Designing a minibinder for bacterial glutathione reductase

The target is bacterial glutathione reductase, possibly a single domain of it: MTDTYEQLKNLFEDEQTIDDLWDSGDIVWIDWREDDEDIISYFNDLLEERVEVQTIDNAKPYGPDIVLSKAGKQFQIPYGQEKDRDTTIKYFNDFVKEEYGVRWFVESLGDDTLGFIVLPAAEWQKLEDDFGEQTVRYYFAPIDLETKMFDLDVSEVSSLIELRAATKEVK

The starting binder has 71 residues: RRRDRRDRRRDRRDRRRDRERTRELFQLFREASARGNTELQILFYIVWDFRRYNGDDELFEILLEILQALA

Backbone model:
């Protein structure tokens, strides 16, 4: 089990350790000003086997296109008219999903810098088996291709903050 | 588009302070919404978008203080 797994286990055993997690080096902090290549590098540093990254120059003002490669599998991230923070994260996670899960640290909701946790997929599953799916996902939301994180607008963020507060007080 | 200079690694203690600031910021938005104060809501959007585009934390703090004074 990874050191990051043990830190998350400590959180679920005692919520008062949330500040220890916040202060730890276990969270990948990404702001929307980061280059997409750097975001991928931050996640790559946490994998046992790195994903190869190729950039393709294009005529677009927002930056190059990106191709991910690993073990004979190759995938170009489908950026729209502009690169964004959510697209890179969602498609990197989808590319590695059989081995790893990137989850959004939801306590960072509303900040300009969002936190993410990378664990082996089996370690996410063990946390959910041991502590409950709802408990784990309250803090660490799974990411899929439809998830909005940086793309949430002010009203959406406000509503989610209220919802999370209401959910925590249920009991 | 270029990253700001500075080392990007803000102190982890600053991030905990940011959590508290985020809750305060969105409380102002909720209060403006409840009062139907459209002008204050628009100003909130501008300040929030400014933070996302600009890495100048000092300028953001000034804008936040202005927003709080107008609330």
């Amino acid at each position: 089990m990874t050191d990051t797994y043990e830190q998350l286990k400590n959180l679920f055993e005692d919520e008062q350790t949330i500040d220890d997690l916040w202060d730890s080096g276990d969270i990948v902090w990404i702001d929307w000003r980061e280059d997409d290549e750097d975001i991928i590098s931050y996640f790559n540093d946490l994998l046992e086997e790195r994903v190869e990254v190729q950039t393709i120059d294009n005529a677009k003002p927002y930056g190059p296109d990106i191709v991910l490669s690993k073990a004979g599998k190759q995938f170009q991230i489908p950026y729209g008219q502009e690169k964004d923070r959510d697209t890179t994260i969602k498609y990197f996670n989808d590319f590695v999903k059989e081995e790893y899960g990137v989850r959004w640290f939801v306590e960072s909701l509303g900040d300009d810098t969002l936190g993410f946790i990378v664990l082996p997929a089996a370690e996410w599953q063990k946390l959910e088996d041991d502590f409950g799916e709802q408990t784990v996902r309250y803090y660490f939301a799974p990411i899929d291709l439809e998830t909005k994180m940086f793309d949430l607008d002010v009203s959406e963020v406000s509503s989610l903050i209220e919802l999370r507060a209401a959910t925590k007080e249920v009991k | 588009r270029r990253r700001d200079r500075r080392d990007r690694r803000r102190d982890r203690r600053d991030r905990r302070r940011d959590r508290e600031r985020t809750r305060e910021l969105f409380q102002l938005f909720r209060e403006a919404s409840a009062r139907g104060n459209t002008e204050l809501q628009i100003l909130f959007y501008i300040v929030w978008d400014f933070r996302r585009y600009n890495g100048d934390d000092e300028l953001f703090e000034i804008l936040l203080e202005i927003l709080q004074a107008l609330a």

The target site is rich in acidic residues, including Asp19, Asp111, Asp112 and Glu162, with nonpolar surface at Trp22, Trp29 and Trp32 and along a helix bearing Val154, Val157 and Ile161. All structures and outcomes here are computed predictions, plausible but untested by experiment. Each step alters the current lead, the best design so far, and only improvements are carried forward.

Step 1. Q: Binder Arg19 forms salt bridges with target Asp19 and Glu107 and rests against Trp22. Does Arg19 to His weaken the binder's hold? A: No, the predicted hold becomes firmer, and the substitution is kept. His19 still meets target Trp22, and hydrogen-bonds to Asp111 and the Glu107 backbone. A compact ring that both packs and hydrogen-bonds may fit here better than a long charged chain.

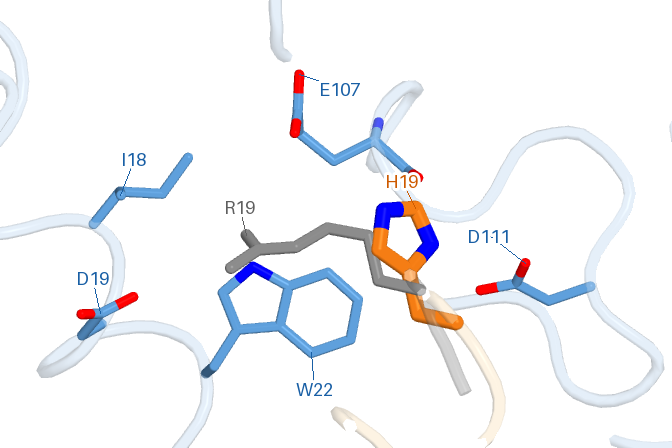
Arg19 to His, with the old side chain gray, the new one orange, and target residues including Trp22, Glu107 and Asp111 blue. Here and below, any dashes link polar atoms that lie close in one sampled model; the text counts only contacts that most of the models share.

Step 2. Q: Binder Arg3, in the opening loop, has no steady target contact in the current lead. Where does Arg3 to Tyr land relative to that lead? A: On par in the predictions, so it is not kept. Tyr3 meets target Tyr42 and hydrogen-bonds to the Trp29 backbone, but contacts from a presumably flexible loop may be worth little.

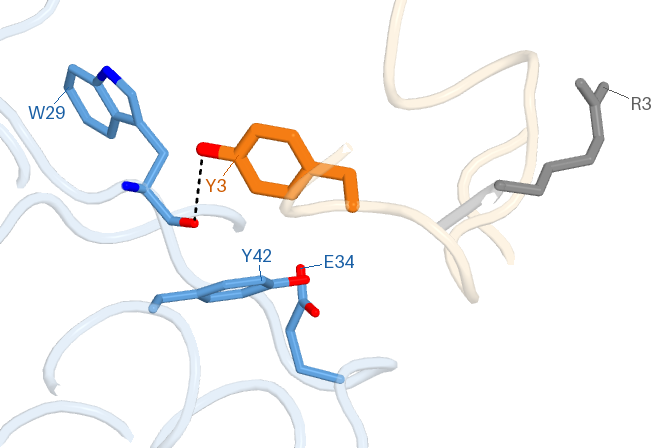
Arg3 to Tyr near target Trp29, Glu34 and Tyr42, with the old binder overlaid on the new pose.

Step 3. Q: Binder Arg30, in the first helix, forms a salt bridge with target Glu162. After Arg30 to His, does the binder attach better? A: No, it is predicted to attach about as before, and Arg30 stays. His30 lies against Glu162 without the salt bridge, suggesting that this charge pair is dispensable.

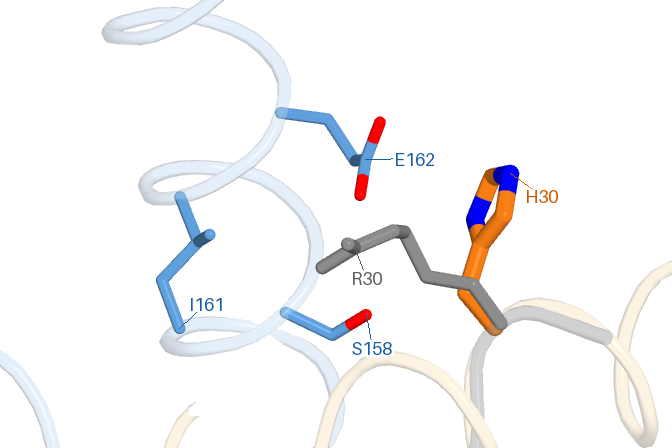
Arg30 to His beside target Ser158, Ile161 and Glu162.

Step 4. Q: Binder Arg52, in the second helix, touches target Trp32 and hydrogen-bonds to Arg33 and the Phe150 backbone. Does Arg52 to Lys reduce affinity? A: No, predicted affinity is about the same, and the current lead stands. Lys52 loses only the Phe150 bond, so another long, positive side chain seems sufficient.

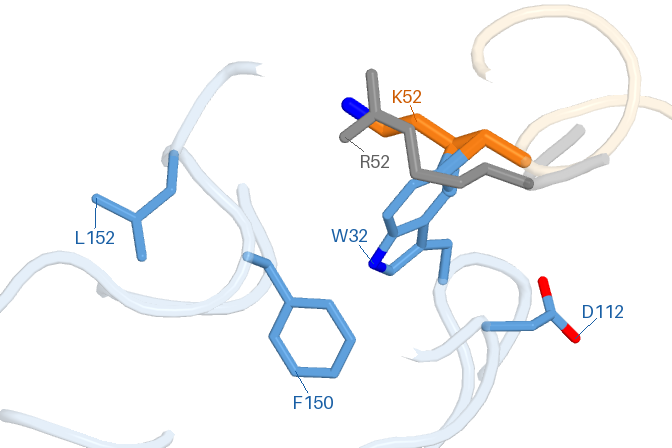
Arg52 to Lys among target Trp32, Asp112, Phe150 and Leu152.

Step 5. Q: Binder Trp48, in the second helix, covers target Asp153, Val154 and Val157 and hydrogen-bonds to the Gly110 backbone. Binder Ile62, in the third, has no steady target contact. Where does Trp48 to Arg with Ile62 to Ala land? A: Below the current lead in the model, so both are dropped. Arg48 retains only Val154. Losing the broad ring probably hurts, though Ala62 could also affect the binder's fold.

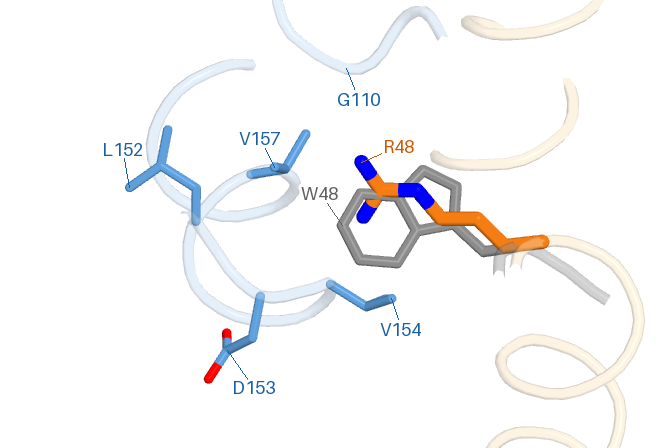
Trp48 to Arg near target Gly110, Asp153, Val154 and Val157.

Step 6. Q: Binder Arg8, in the opening loop, pairs with target Glu34 and hydrogen-bonds to Tyr42. Does Arg8 to Val loosen the hold? A: No, the modelled hold is essentially unaffected, and Arg8 stays. Val8 has no lasting partner, but binder Arg10 gains a salt bridge with target Asp112, which may compensate.

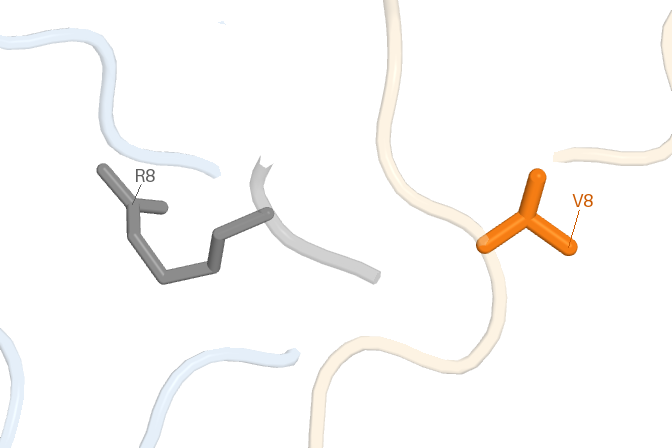
Arg8 to Val, with the old binder overlaid on the new pose and no target residue close enough to draw.

Step 7. Q: Binder Arg16 meets target Asp19 and Trp22, binder Phe26 lies on Val154, Val157, Ser158 and Ile161, and binder Tyr45 touches Val154. Is attachment better after Arg16 to Gln, Phe26 to Tyr and Tyr45 to Phe? A: No, predicted attachment is poorer, and none is kept. Both rings retain their partners and Tyr26 adds target Gly110, while Gln16 only hydrogen-bonds to Asp19. The lost salt bridge at binder position 16 or a hydroxyl on nonpolar surface could be responsible, but neither is isolated.

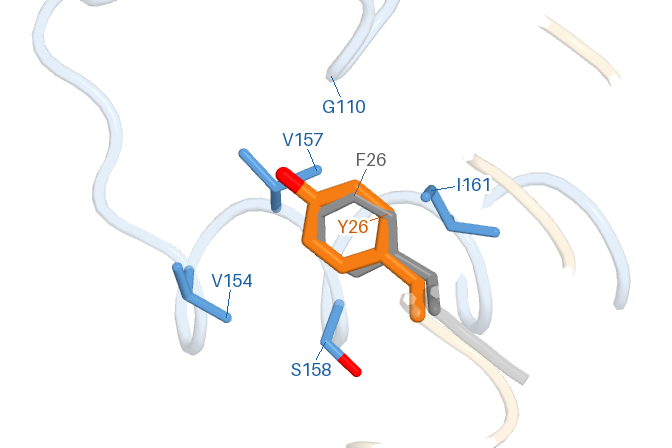
Phe26 to Tyr against target Gly110, Val154, Val157 and Ile161.

Step 8. Q: Binder Arg23, in the first helix, pairs with target Asp111, touches Ile161 and hydrogen-bonds to the Glu107 and Leu109 backbones. Binder Arg51, in the second, pairs with Asp112. Do Arg23 to Gln and Arg51 to Leu reduce affinity? A: Yes, computed affinity falls, and both arginines stay. Gln23 keeps only the Leu109 bond, and Leu51 just grazes target Trp32. Removing positive charge and hydrogen bonds beside this acidic loop is a likely cause.

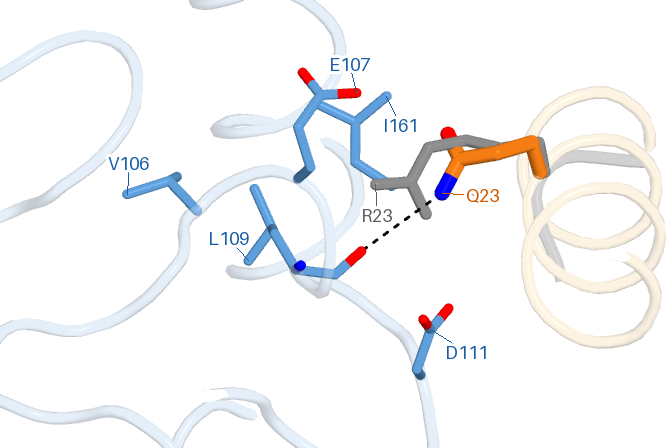
Arg23 to Gln beside target Glu107, Leu109, Asp111 and Ile161.

Step 9. Q: Binder Phe29, in the first helix, rests on target Val154, Ser155 and Ser158. Where does Phe29 to Leu land relative to the current lead? A: Level with it in the predictions, so it is not adopted. The smaller Leu29 only brushes Val154 and Ser158, but binder Phe44 now reaches Val154, perhaps offsetting the loss.

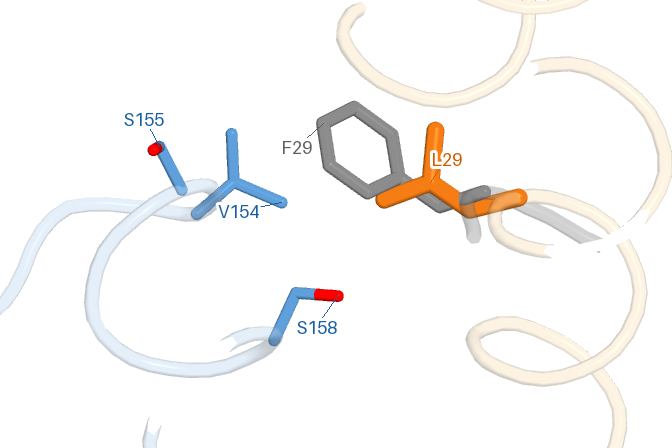
Phe29 to Leu facing target Val154, Ser155 and Ser158.

Step 10. Q: Binder Arg15, in the first helix, lies against target Trp22 and Trp29, while binder Tyr53, in the second, skims Trp32 and Arg33. Do Arg15 to Leu and Tyr53 to Glu weaken the hold? A: No, the predicted hold is firmer, and both join the current lead. Leu15 settles on target Trp29 and Thr113, and Glu53 forms a salt bridge with target Lys83. Nonpolar packing, the new charge pair or both may explain the gain.

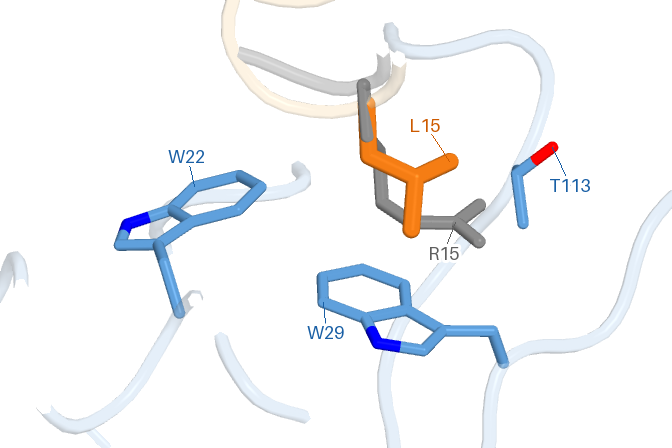
Arg15 to Leu near target Trp22, Trp29 and Thr113.

Step 11. Q: Binder loop residues Arg3 and Asp7 lack steady target partners, and binder Arg51 now touches target Asp112 without a salt bridge. Does the binder attach better after Arg3 to Tyr, Asp7 to Phe and Arg51 to His? A: Yes, it is predicted to, and all three are kept. The binder shifts on the target, with His51 still against Asp112, Tyr3 grazing target Asp35 and Phe7 finding no steady partner. These contacts do not explain the gain.

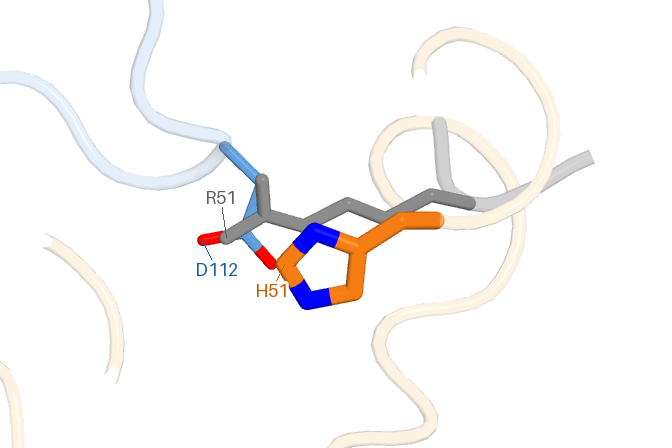
Arg51 to His beside target Asp112.

Step 12. Q: Salt bridges link binder Arg13 to target Asp31 and Asp112, binder Arg23 to Asp111, and binder Glu53 to Lys83 and Arg85. Do Arg13 to Glu, Arg23 to Ser and Glu53 to Lys reduce affinity? A: Yes, expected affinity drops, and all are discarded. Glu13 and Ser23 lose steady contact, including Arg23's bonds to the target backbone, and Lys53 rests on target Trp32. Poorer charge matching probably matters, though each substitution's share is unknown.

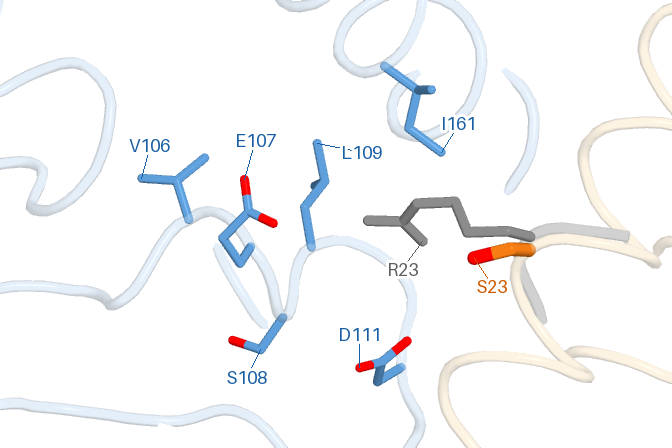
Arg23 to Ser near target Glu107, Leu109, Asp111 and Ile161.

Step 13. Q: Binder Trp48 still covers target Asp153, Val154 and Val157 and bonds to Gly110. Where does Trp48 to Arg alone land? A: Far below the current lead in the predictions, so Trp48 stays. The model cannot place this variant reliably, leaving its contacts uncertain. Tryptophan's large, flat ring probably anchors the interface in a way that flexible, charged arginine cannot.

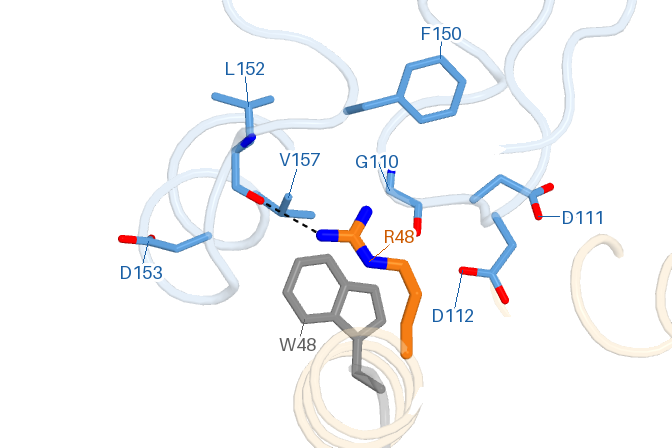
Trp48 to Arg with target Gly110, Phe150, Asp153 and Val157.

Step 14. Q: Binder Phe29 now lies on target Val154 and Ser158. Does Phe29 to Tyr reduce the hold? A: No, the modelled hold becomes firmer, and Tyr29 is kept. It touches the same residues, so the contacts offer no clear explanation. Its hydroxyl may suit the partly polar surroundings while the ring preserves packing.

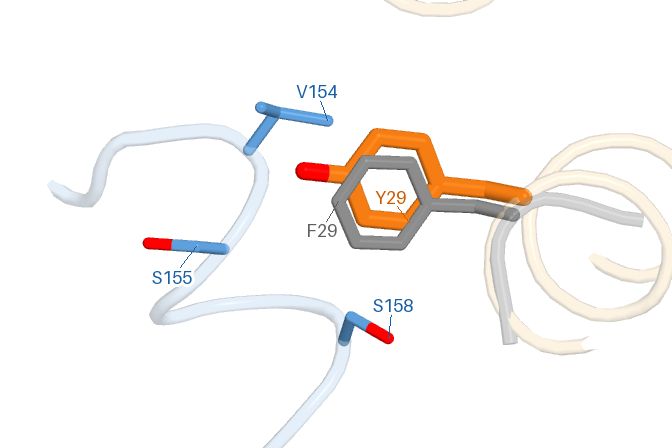
Phe29 to Tyr facing target Val154, Ser155 and Ser158.

Step 15. Q: Binder loop residue Asp4 has no steady target contact, while Trp48 retains its target partners Gly110, Asp153, Val154 and Val157. Is attachment better after Asp4 to Ser and Trp48 to Arg? A: No, predicted attachment is far poorer, and neither is kept. Arg48 touches Val154 and hydrogen-bonds to the target's Leu152 backbone, but loses the other partners. Given step 13, the missing tryptophan is the likely cause.

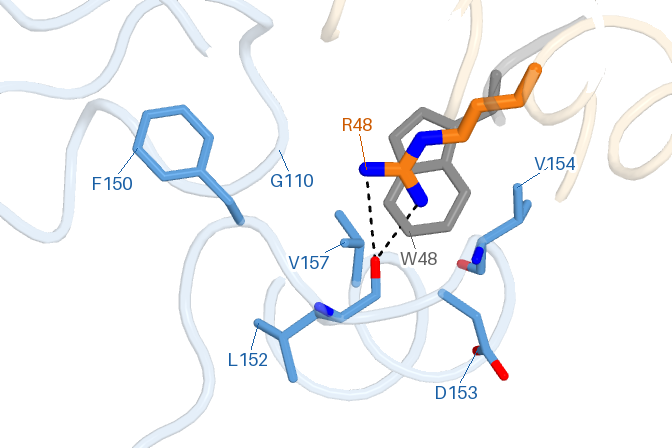
Trp48 to Arg near target Gly110, Leu152, Val154 and Val157, with the old binder overlaid on the new pose.

Step 16. Q: Binder Asp4 still lacks a target partner, and binder Arg12, in the first helix, only skims target Trp22, Ser24 and Trp29. Do Asp4 to Ser and Arg12 to Lys reduce affinity? A: No, predicted affinity stays about level, and the current lead stands. Ser4 brushes target Asp35 and Lys12 makes no lasting contact, suggesting that both positions are peripheral.

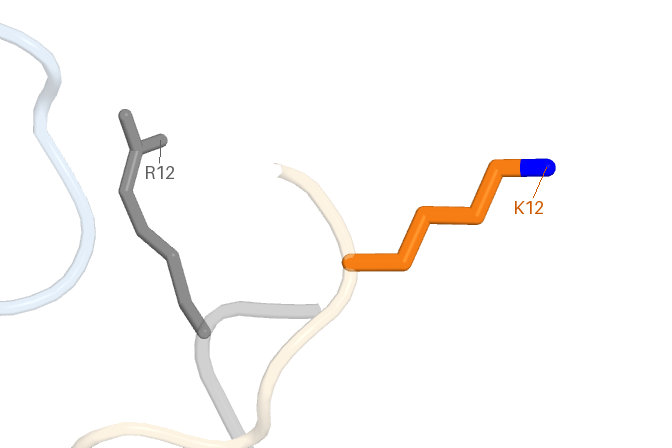
Arg12 to Lys, with the old binder overlaid on the new pose and no target residue close enough to draw.

The best design, from step 14, fares far better than the start in the predictions and has a confidently modelled interface. It carries Tyr3, Phe7, Leu15, His19, Tyr29, His51 and Glu53: RRYDRRFRRRDRRDLRRDHERTRELFQLYREASARGNTELQILFYIVWDFHRENGDDELFEILLEILQALA

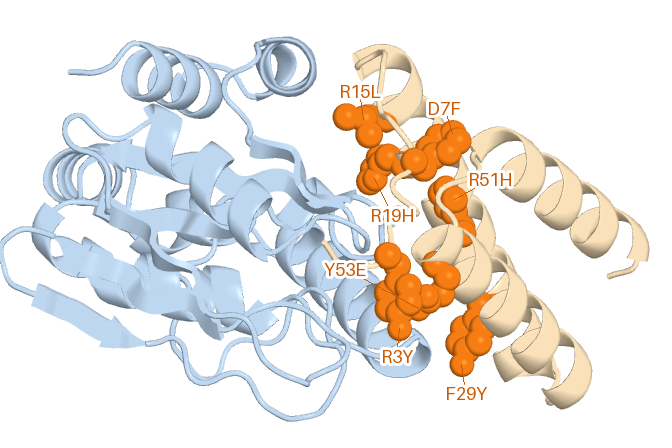
The final complex, with the target pale blue, the binder pale orange and side chains that differ from the start as orange spheres.

The predictions favor aromatic binder residues against the target helix bearing Val154: above all Trp48, alongside Phe26, Tyr29 and Tyr45. They also favor binder His19 between target Trp22 and Asp111. Combined substitutions give less direct support to binder Arg23 at target Asp111 and the nearby backbone, nonpolar Leu15 on target Trp29, and acidic Glu53 facing target Lys83. Binder positions 8, 12, 30 and 52 tolerate the substitutions tried, so not every arginine seems necessary despite the acidic site. The predictions argue most strongly against arginine at binder position 48, and also against combinations that remove Arg23, reverse the charges at positions 13 and 53, or bring in Gln16, Tyr26 and Phe45 together.